# Mutating a minibinder against a YgjP-like metallopeptidase

The target is a YgjP-like metallopeptidase domain-containing protein from unclassified Syntrophus.

Target sequence: MIKKCEAVARAPLAVRPDTIELPALGESWRIDYLPTNTRRVGVMMEQPGRLTVYGAVADHGACLAVLKRWLKRRTREELVPWLAMLAGQGGFTFNEVLVRGQKTRWASCSSKGTISLSYKLLFLERHLVRYVLLHELCHTVCMNHSPRFWTLLSRYEPECRAIRRRMRGDWRRVPVWVEDTGN

Starting binder: QMSIEEQIDAAAKEIIENRDSMSPDELRELVARLNRLLEELERREREQDEAEAAMMAEYGENNAGFYDFFADQ

All structures and effects here are computed predictions and may not reflect real binding.

## E58Q + A71L

Binder Glu58, in the second helix, grazes target Lys112, and loop residue Ala71 grazes target Trp171. Compared with the starting design, this variant produces equivalent predicted binding. Leu71 rests against Trp171 and Gln58 has no lasting contact, so the start remains the running best.

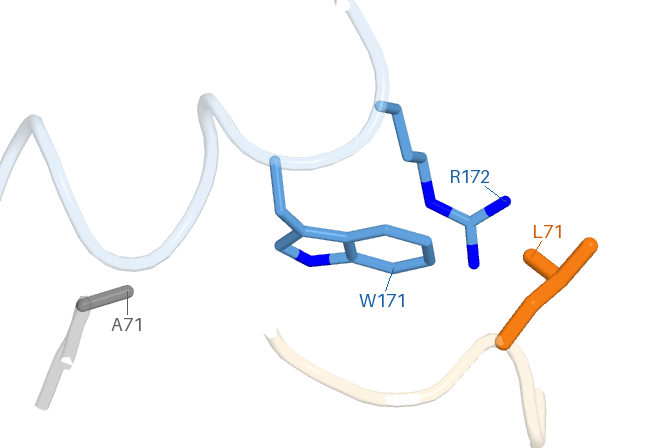
A71L near target Trp171 and Arg172, with the old binder overlaid on the new pose (old side chain gray, new orange, target blue). Dashes in these pictures mark polar contacts in a single prediction; the description keeps to bonds found in a majority of the models.

## F66L + Y67W

In the binder's strand, Phe66 lies against target Ser108 and Ser110, while Tyr67 pairs backbones with target Cys109 and touches His139, Met143 and Asn144. With these mutations, predicted binding comes out about equal to the running best, which stays. Leu66 only brushes Cys109 and Trp67 loses its contacts, so the original interactions may be dispensable.

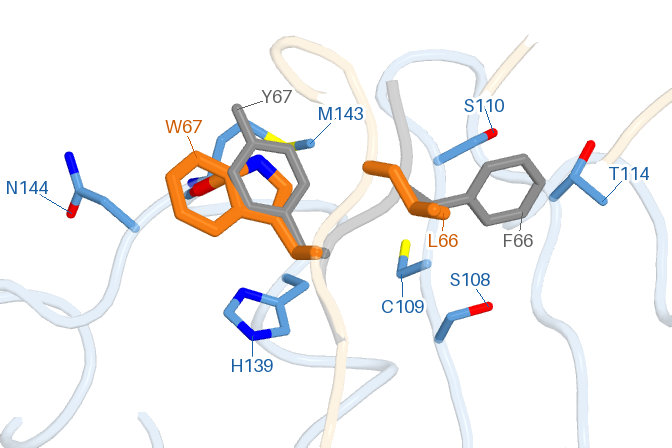
F66L + Y67W with target Ser108, Cys109, Ser110, His139 and Met143.

## A12R + M56N

Binder Ala12, in the first helix, meets target Tyr54; Met56, in the second, meets target Leu98 and Arg100. The modelled association seems to deteriorate sharply, and the variant is dropped. It cannot be placed reliably on the target. Arginine may be too bulky for the alanine's space, though M56N could also contribute.

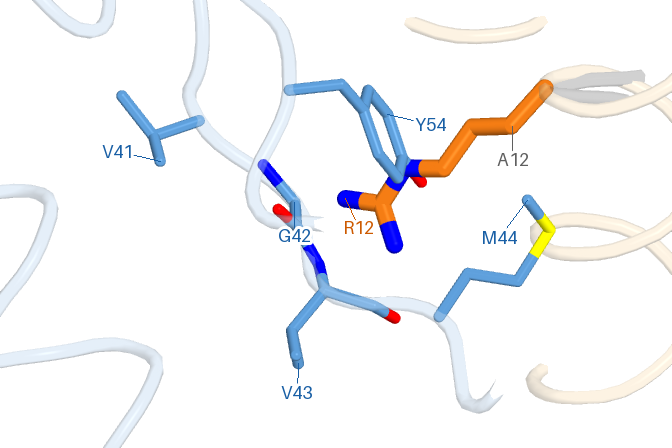
A12R overlaid on the earlier design's pose, near target Met44 and Tyr54.

## A12V + E39W

Binder Ala12 touches target Tyr54, and Glu39, in the second helix, forms salt bridges with target Arg39 and Arg40. I'd call this pair a heavy loser for predicted binding, and it is discarded. Again no trustworthy pose emerges. Crowding by the branched valine or loss of the acid could be responsible.

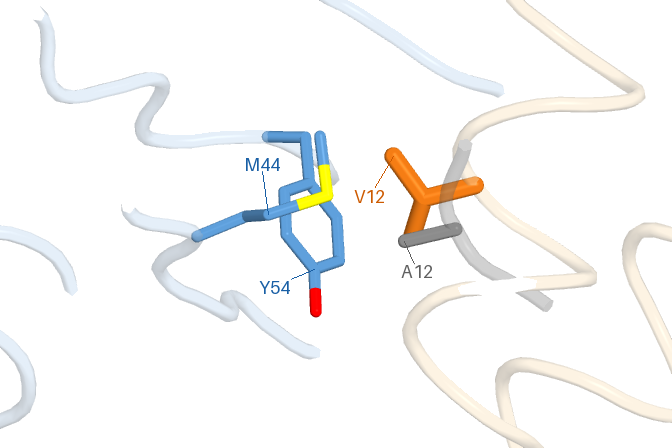
A12V with target Met44 and Tyr54.

## N35E + F66W

Binder Asn35, in the second helix, hydrogen-bonds to the backbone of target Arg39 and Arg40; Phe66 contacts target Ser108 and Ser110. The predicted binding outlook is positive, and this variant becomes the running best. Glu35 keeps the Arg39 hydrogen bond and gains a salt bridge to Arg40, while binder Glu39 loses its bridges. Trp66 only skims Ser108. An acid plausibly suits this basic loop, but neither mutation is tested alone.

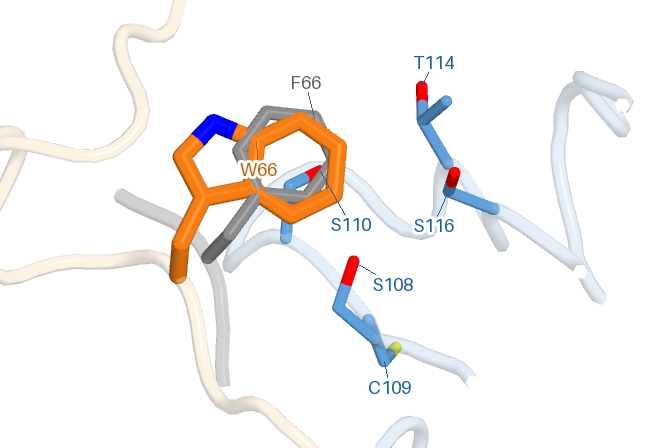
F66W with target Ser108, Cys109, Ser110 and Ser116.

## A12L + M56E

Binder Ala12 sits against target Tyr54, and Met56 against target Leu98 and Arg100. The pair produces much looser predicted binding than the running best and is set aside. Leu12 reaches target Met44 as well as Tyr54, and Glu56 bridges to Arg100 but leaves Leu98. Strain at position 12 or lost hydrophobic packing may outweigh the new contacts.

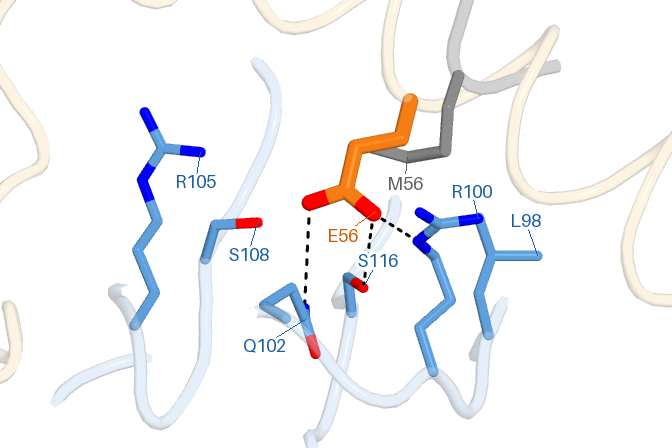
M56E with target Leu98 and Arg100.

## Y59D + Y67H

Binder Tyr59, in the second helix, touches target Ser110 and Lys112; Tyr67 now only grazes target His139 and His145. Predicted binding comes out stronger, making this the running best. Asp59 keeps both neighbors, forms a salt bridge with Lys112 and hydrogen-bonds to target Thr114, while His67 meets target Thr104. Charge pairing is a reasonable explanation, though the histidine may share the credit.

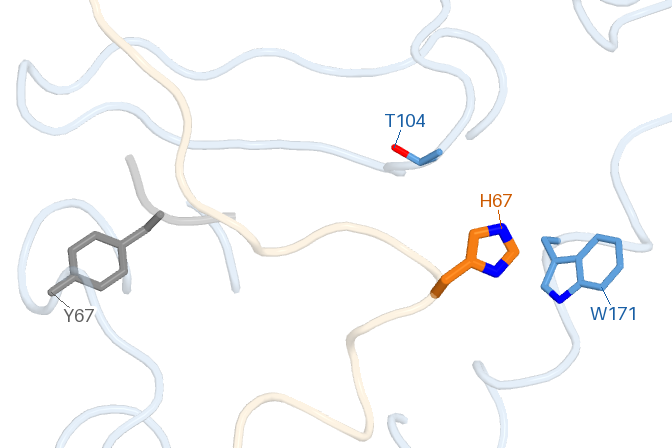
Y67H near target Thr104 and Trp171, with the old binder overlaid on the new pose.

## A12S + E39M

Binder Ala12 contacts target Tyr54, and Glu39 again bridges to target Arg40. The modelled association seems to weaken, so the running best stands. Ser12 still touches Tyr54, and Met39 touches Arg40 without a charge pair. A hydroxyl may fit poorly against the ring, or the lost bridge may matter.

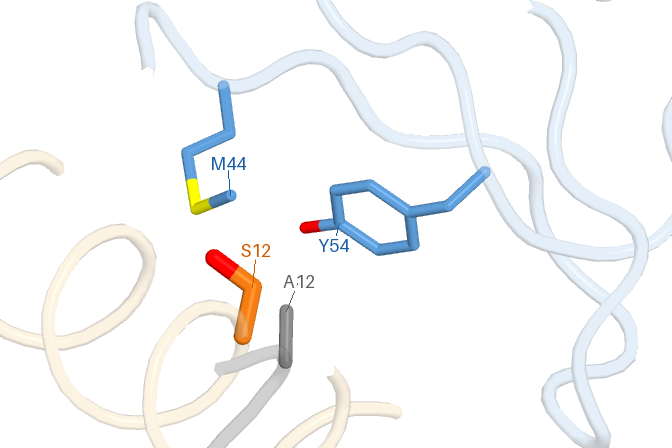
A12S with target Met44 and Tyr54.

## E35Q + E39Q

Binder Glu35 and Glu39 both form salt bridges with target Arg40. I'd call swapping them for amides a loser for predicted binding, and it is not kept. Gln35 preserves the backbone hydrogen bonds and Gln39 still touches Arg40, but both bridges disappear. Since the shapes hardly change, this suggests the loop favors negative charge.

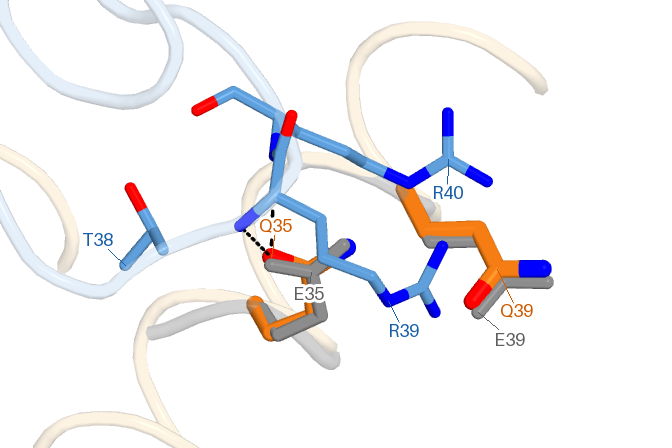
E35Q + E39Q with target Thr38, Arg39 and Arg40.

## V31S + A71M

Binder Val31, in the second helix, touches target Asn37 and Thr38, while Ala71 has no stable partner. The computed binding outlook is favorable, and this becomes the running best. Ser31 only brushes that loop. Met71 makes a backbone hydrogen bond with target Thr104 and nestles among Arg105, Trp106, Lys120 and Trp171. Its flexible, nonpolar chain may help anchor the tail, though V31S could contribute.

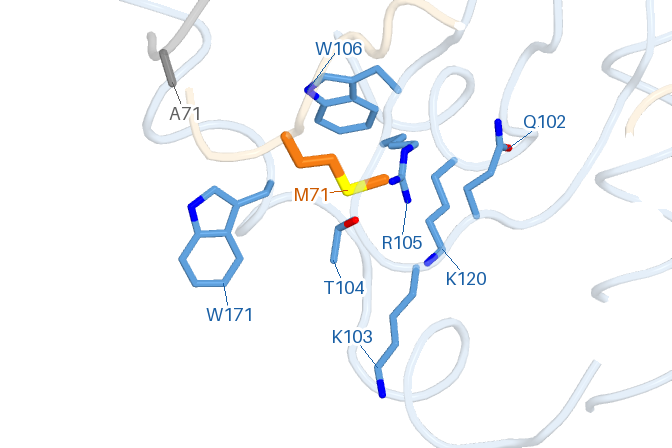
A71M among target Thr104, Arg105, Trp106, Lys120 and Trp171, with the old binder overlaid on the new pose.

## K13R + I16V

In the binder's first helix, Lys13 touches target Met44, and Ile16 touches target Leu34 and Tyr54. These mutations produce equivalent predicted binding and are left behind. Arg13 adds a hydrogen bond to the backbone of target Glu46, while Val16 trades Tyr54 for Met44. Small gains and losses may cancel.

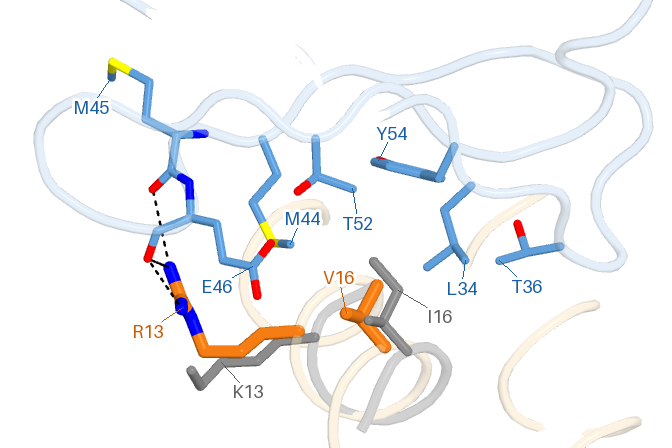
K13R + I16V with target Leu34, Met44, Glu46 and Tyr54.

## E35R + D68Q

Binder Glu35 bridges to target Arg40, and strand residue Asp68 to target Arg105. Predicted binding comes out weaker than for the running best, which is retained. Arg35 loses the hydrogen bonds and bridge, probably repelled by the target's arginines. Gln68 still hydrogen-bonds to Arg105, but without charge pairing.

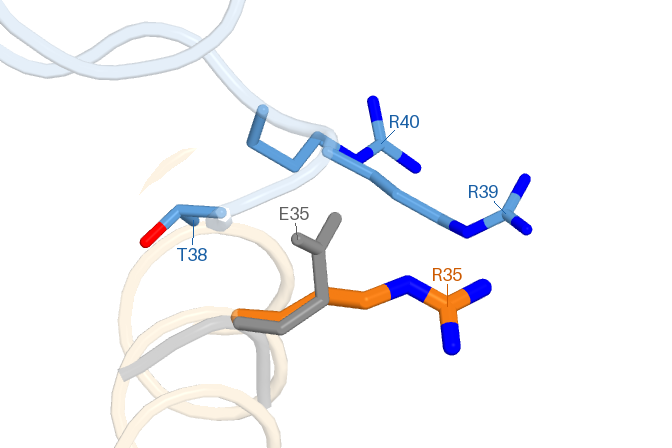
E35R with target Thr38, Arg39 and Arg40.

## E39W + M71E

Binder Glu39 now simply leans on target Arg40, while Met71 lies by target Trp106 and Trp171. The modelled association seems to hold, and the running best is unchanged. Trp39 still meets Arg40, but Glu71 keeps no steady contact, so methionine's packing appears nonessential. The tolerance of Trp39 here also casts suspicion on A12V in the earlier pairing.

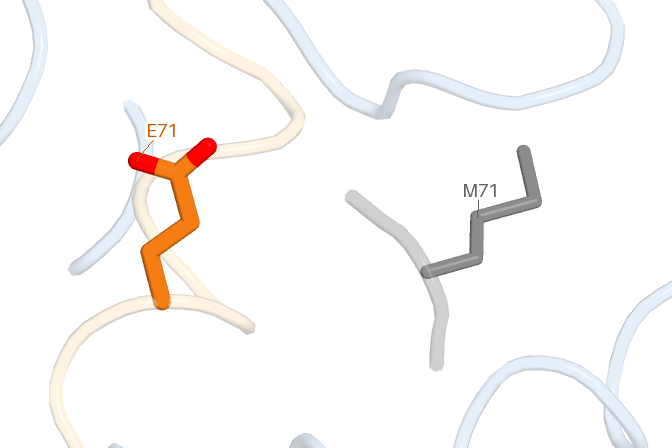
M71E, with the old binder overlaid on the new pose and no target residue near enough to draw.

## E35D + D68H

Binder Glu35 and Asp68 pair with target Arg40 and Arg105, respectively. I'd call this variant neutral for predicted binding, and it is not adopted. Asp35 keeps the backbone hydrogen bonds and bridges to target Arg39 instead; His68 hydrogen-bonds to Arg105 and target Ser108. Charge seems more important at position 35 than at 68.

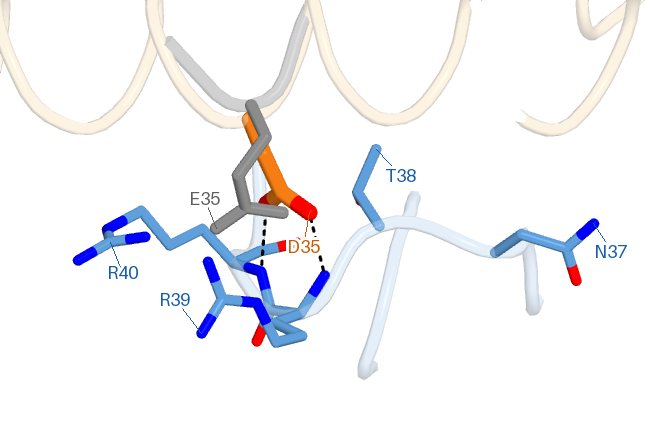
E35D with target Thr38, Arg39 and Arg40.

## F70M + Q73S

Binder strand residue Phe70 rests against target Thr104 and Arg105, and terminal Gln73 skims target Arg164 and Arg168. The predicted binding outlook is neutral, so neither mutation carries forward. Met70 keeps the same neighbors and Ser73 grazes Arg168, suggesting that position 70 needs no aromatic ring.

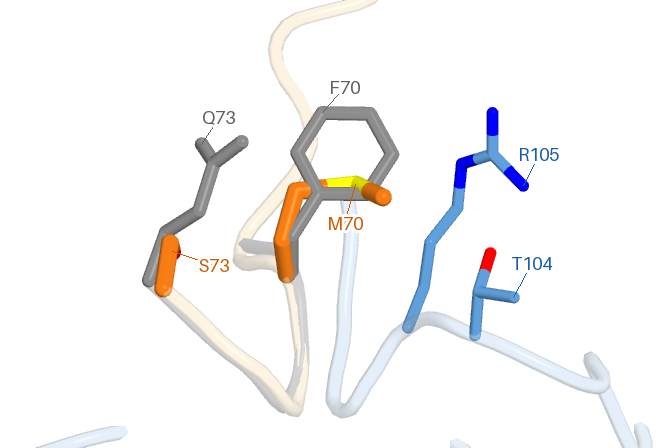
F70M + Q73S, with target Thr104 and Arg105.

## E45S + N62D

In the binder's second helix, Glu45 bridges to target Arg69 and Asn62 brushes target Lys112. The pair produces predicted binding equivalent to the running best, which stays. Ser45 scarcely reaches Arg69 and Asp62 finds no partner, so that bridge probably contributes little.

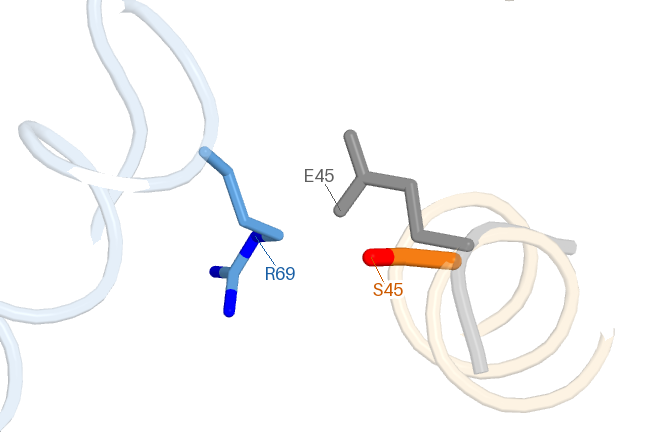
E45S with target Arg69.

## L38E + F69H

Binder Leu38, in the second helix, touches target Thr38 and Arg40. Strand residue Phe69 pairs backbones with target Trp106 and Ala107, and sits among Trp106, Tyr131, Val132, His135 and Met167. Predicted binding comes out far weaker, and the variant is rejected. Glu38 hydrogen-bonds to target Tyr54, while His69 retains only Tyr131 and His135 and loses the backbone pairing. Polar groups probably suit one or both sites poorly.

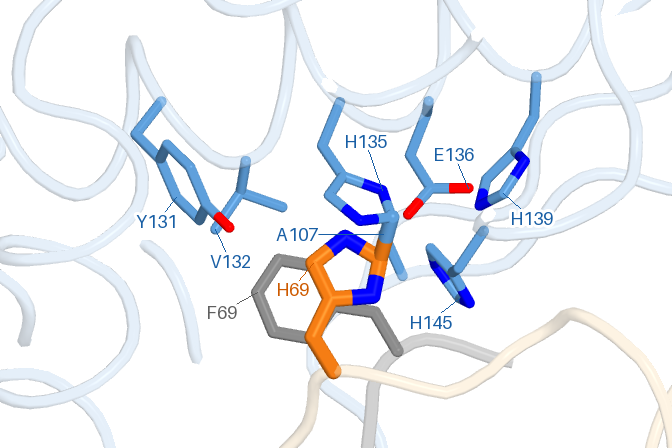
F69H with target Ala107, Tyr131, Val132 and His135.

## What this target favors

The overall best design carries V31S + N35E + Y59D + F66W + Y67H + A71M and is predicted to bind far better than the start.

Final binder: QMSIEEQIDAAAKEIIENRDSMSPDELRELSARLERLLEELERREREQDEAEAAMMAEDGENNAGWHDFFMDQ

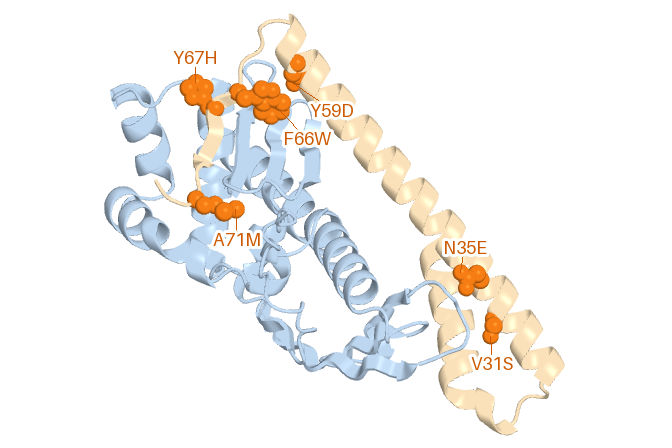
The final complex, with the target pale blue, the binder pale orange and mutated side chains as orange spheres.

The predictions favor nonpolar contact at both ends of the interface. At one end, binder Ala12 and Ile16 cover target Tyr54, with Leu38 against the target's Thr38 and Arg40. At the other, the binder's strand pairs with target Trp106, Ala107 and Cys109, and Phe69 fills a largely hydrophobic site. Met71 extends this packing but appears replaceable. In between, binder Met56 covers target Leu98.

Acids are favored beside particular basic residues: Glu or Asp at binder position 35 for target Arg39 and Arg40, and probably Asp59 for target Lys112. Binder positions 39, 45, 68 and 70 look more forgiving.

The predictions argue against replacing Ala12, especially with anything bulky, against removing or reversing the charge at 35, and against polar replacements for Leu38, Met56 or Phe69. Every mutation came in a pair, so each assignment to a single position remains an inference.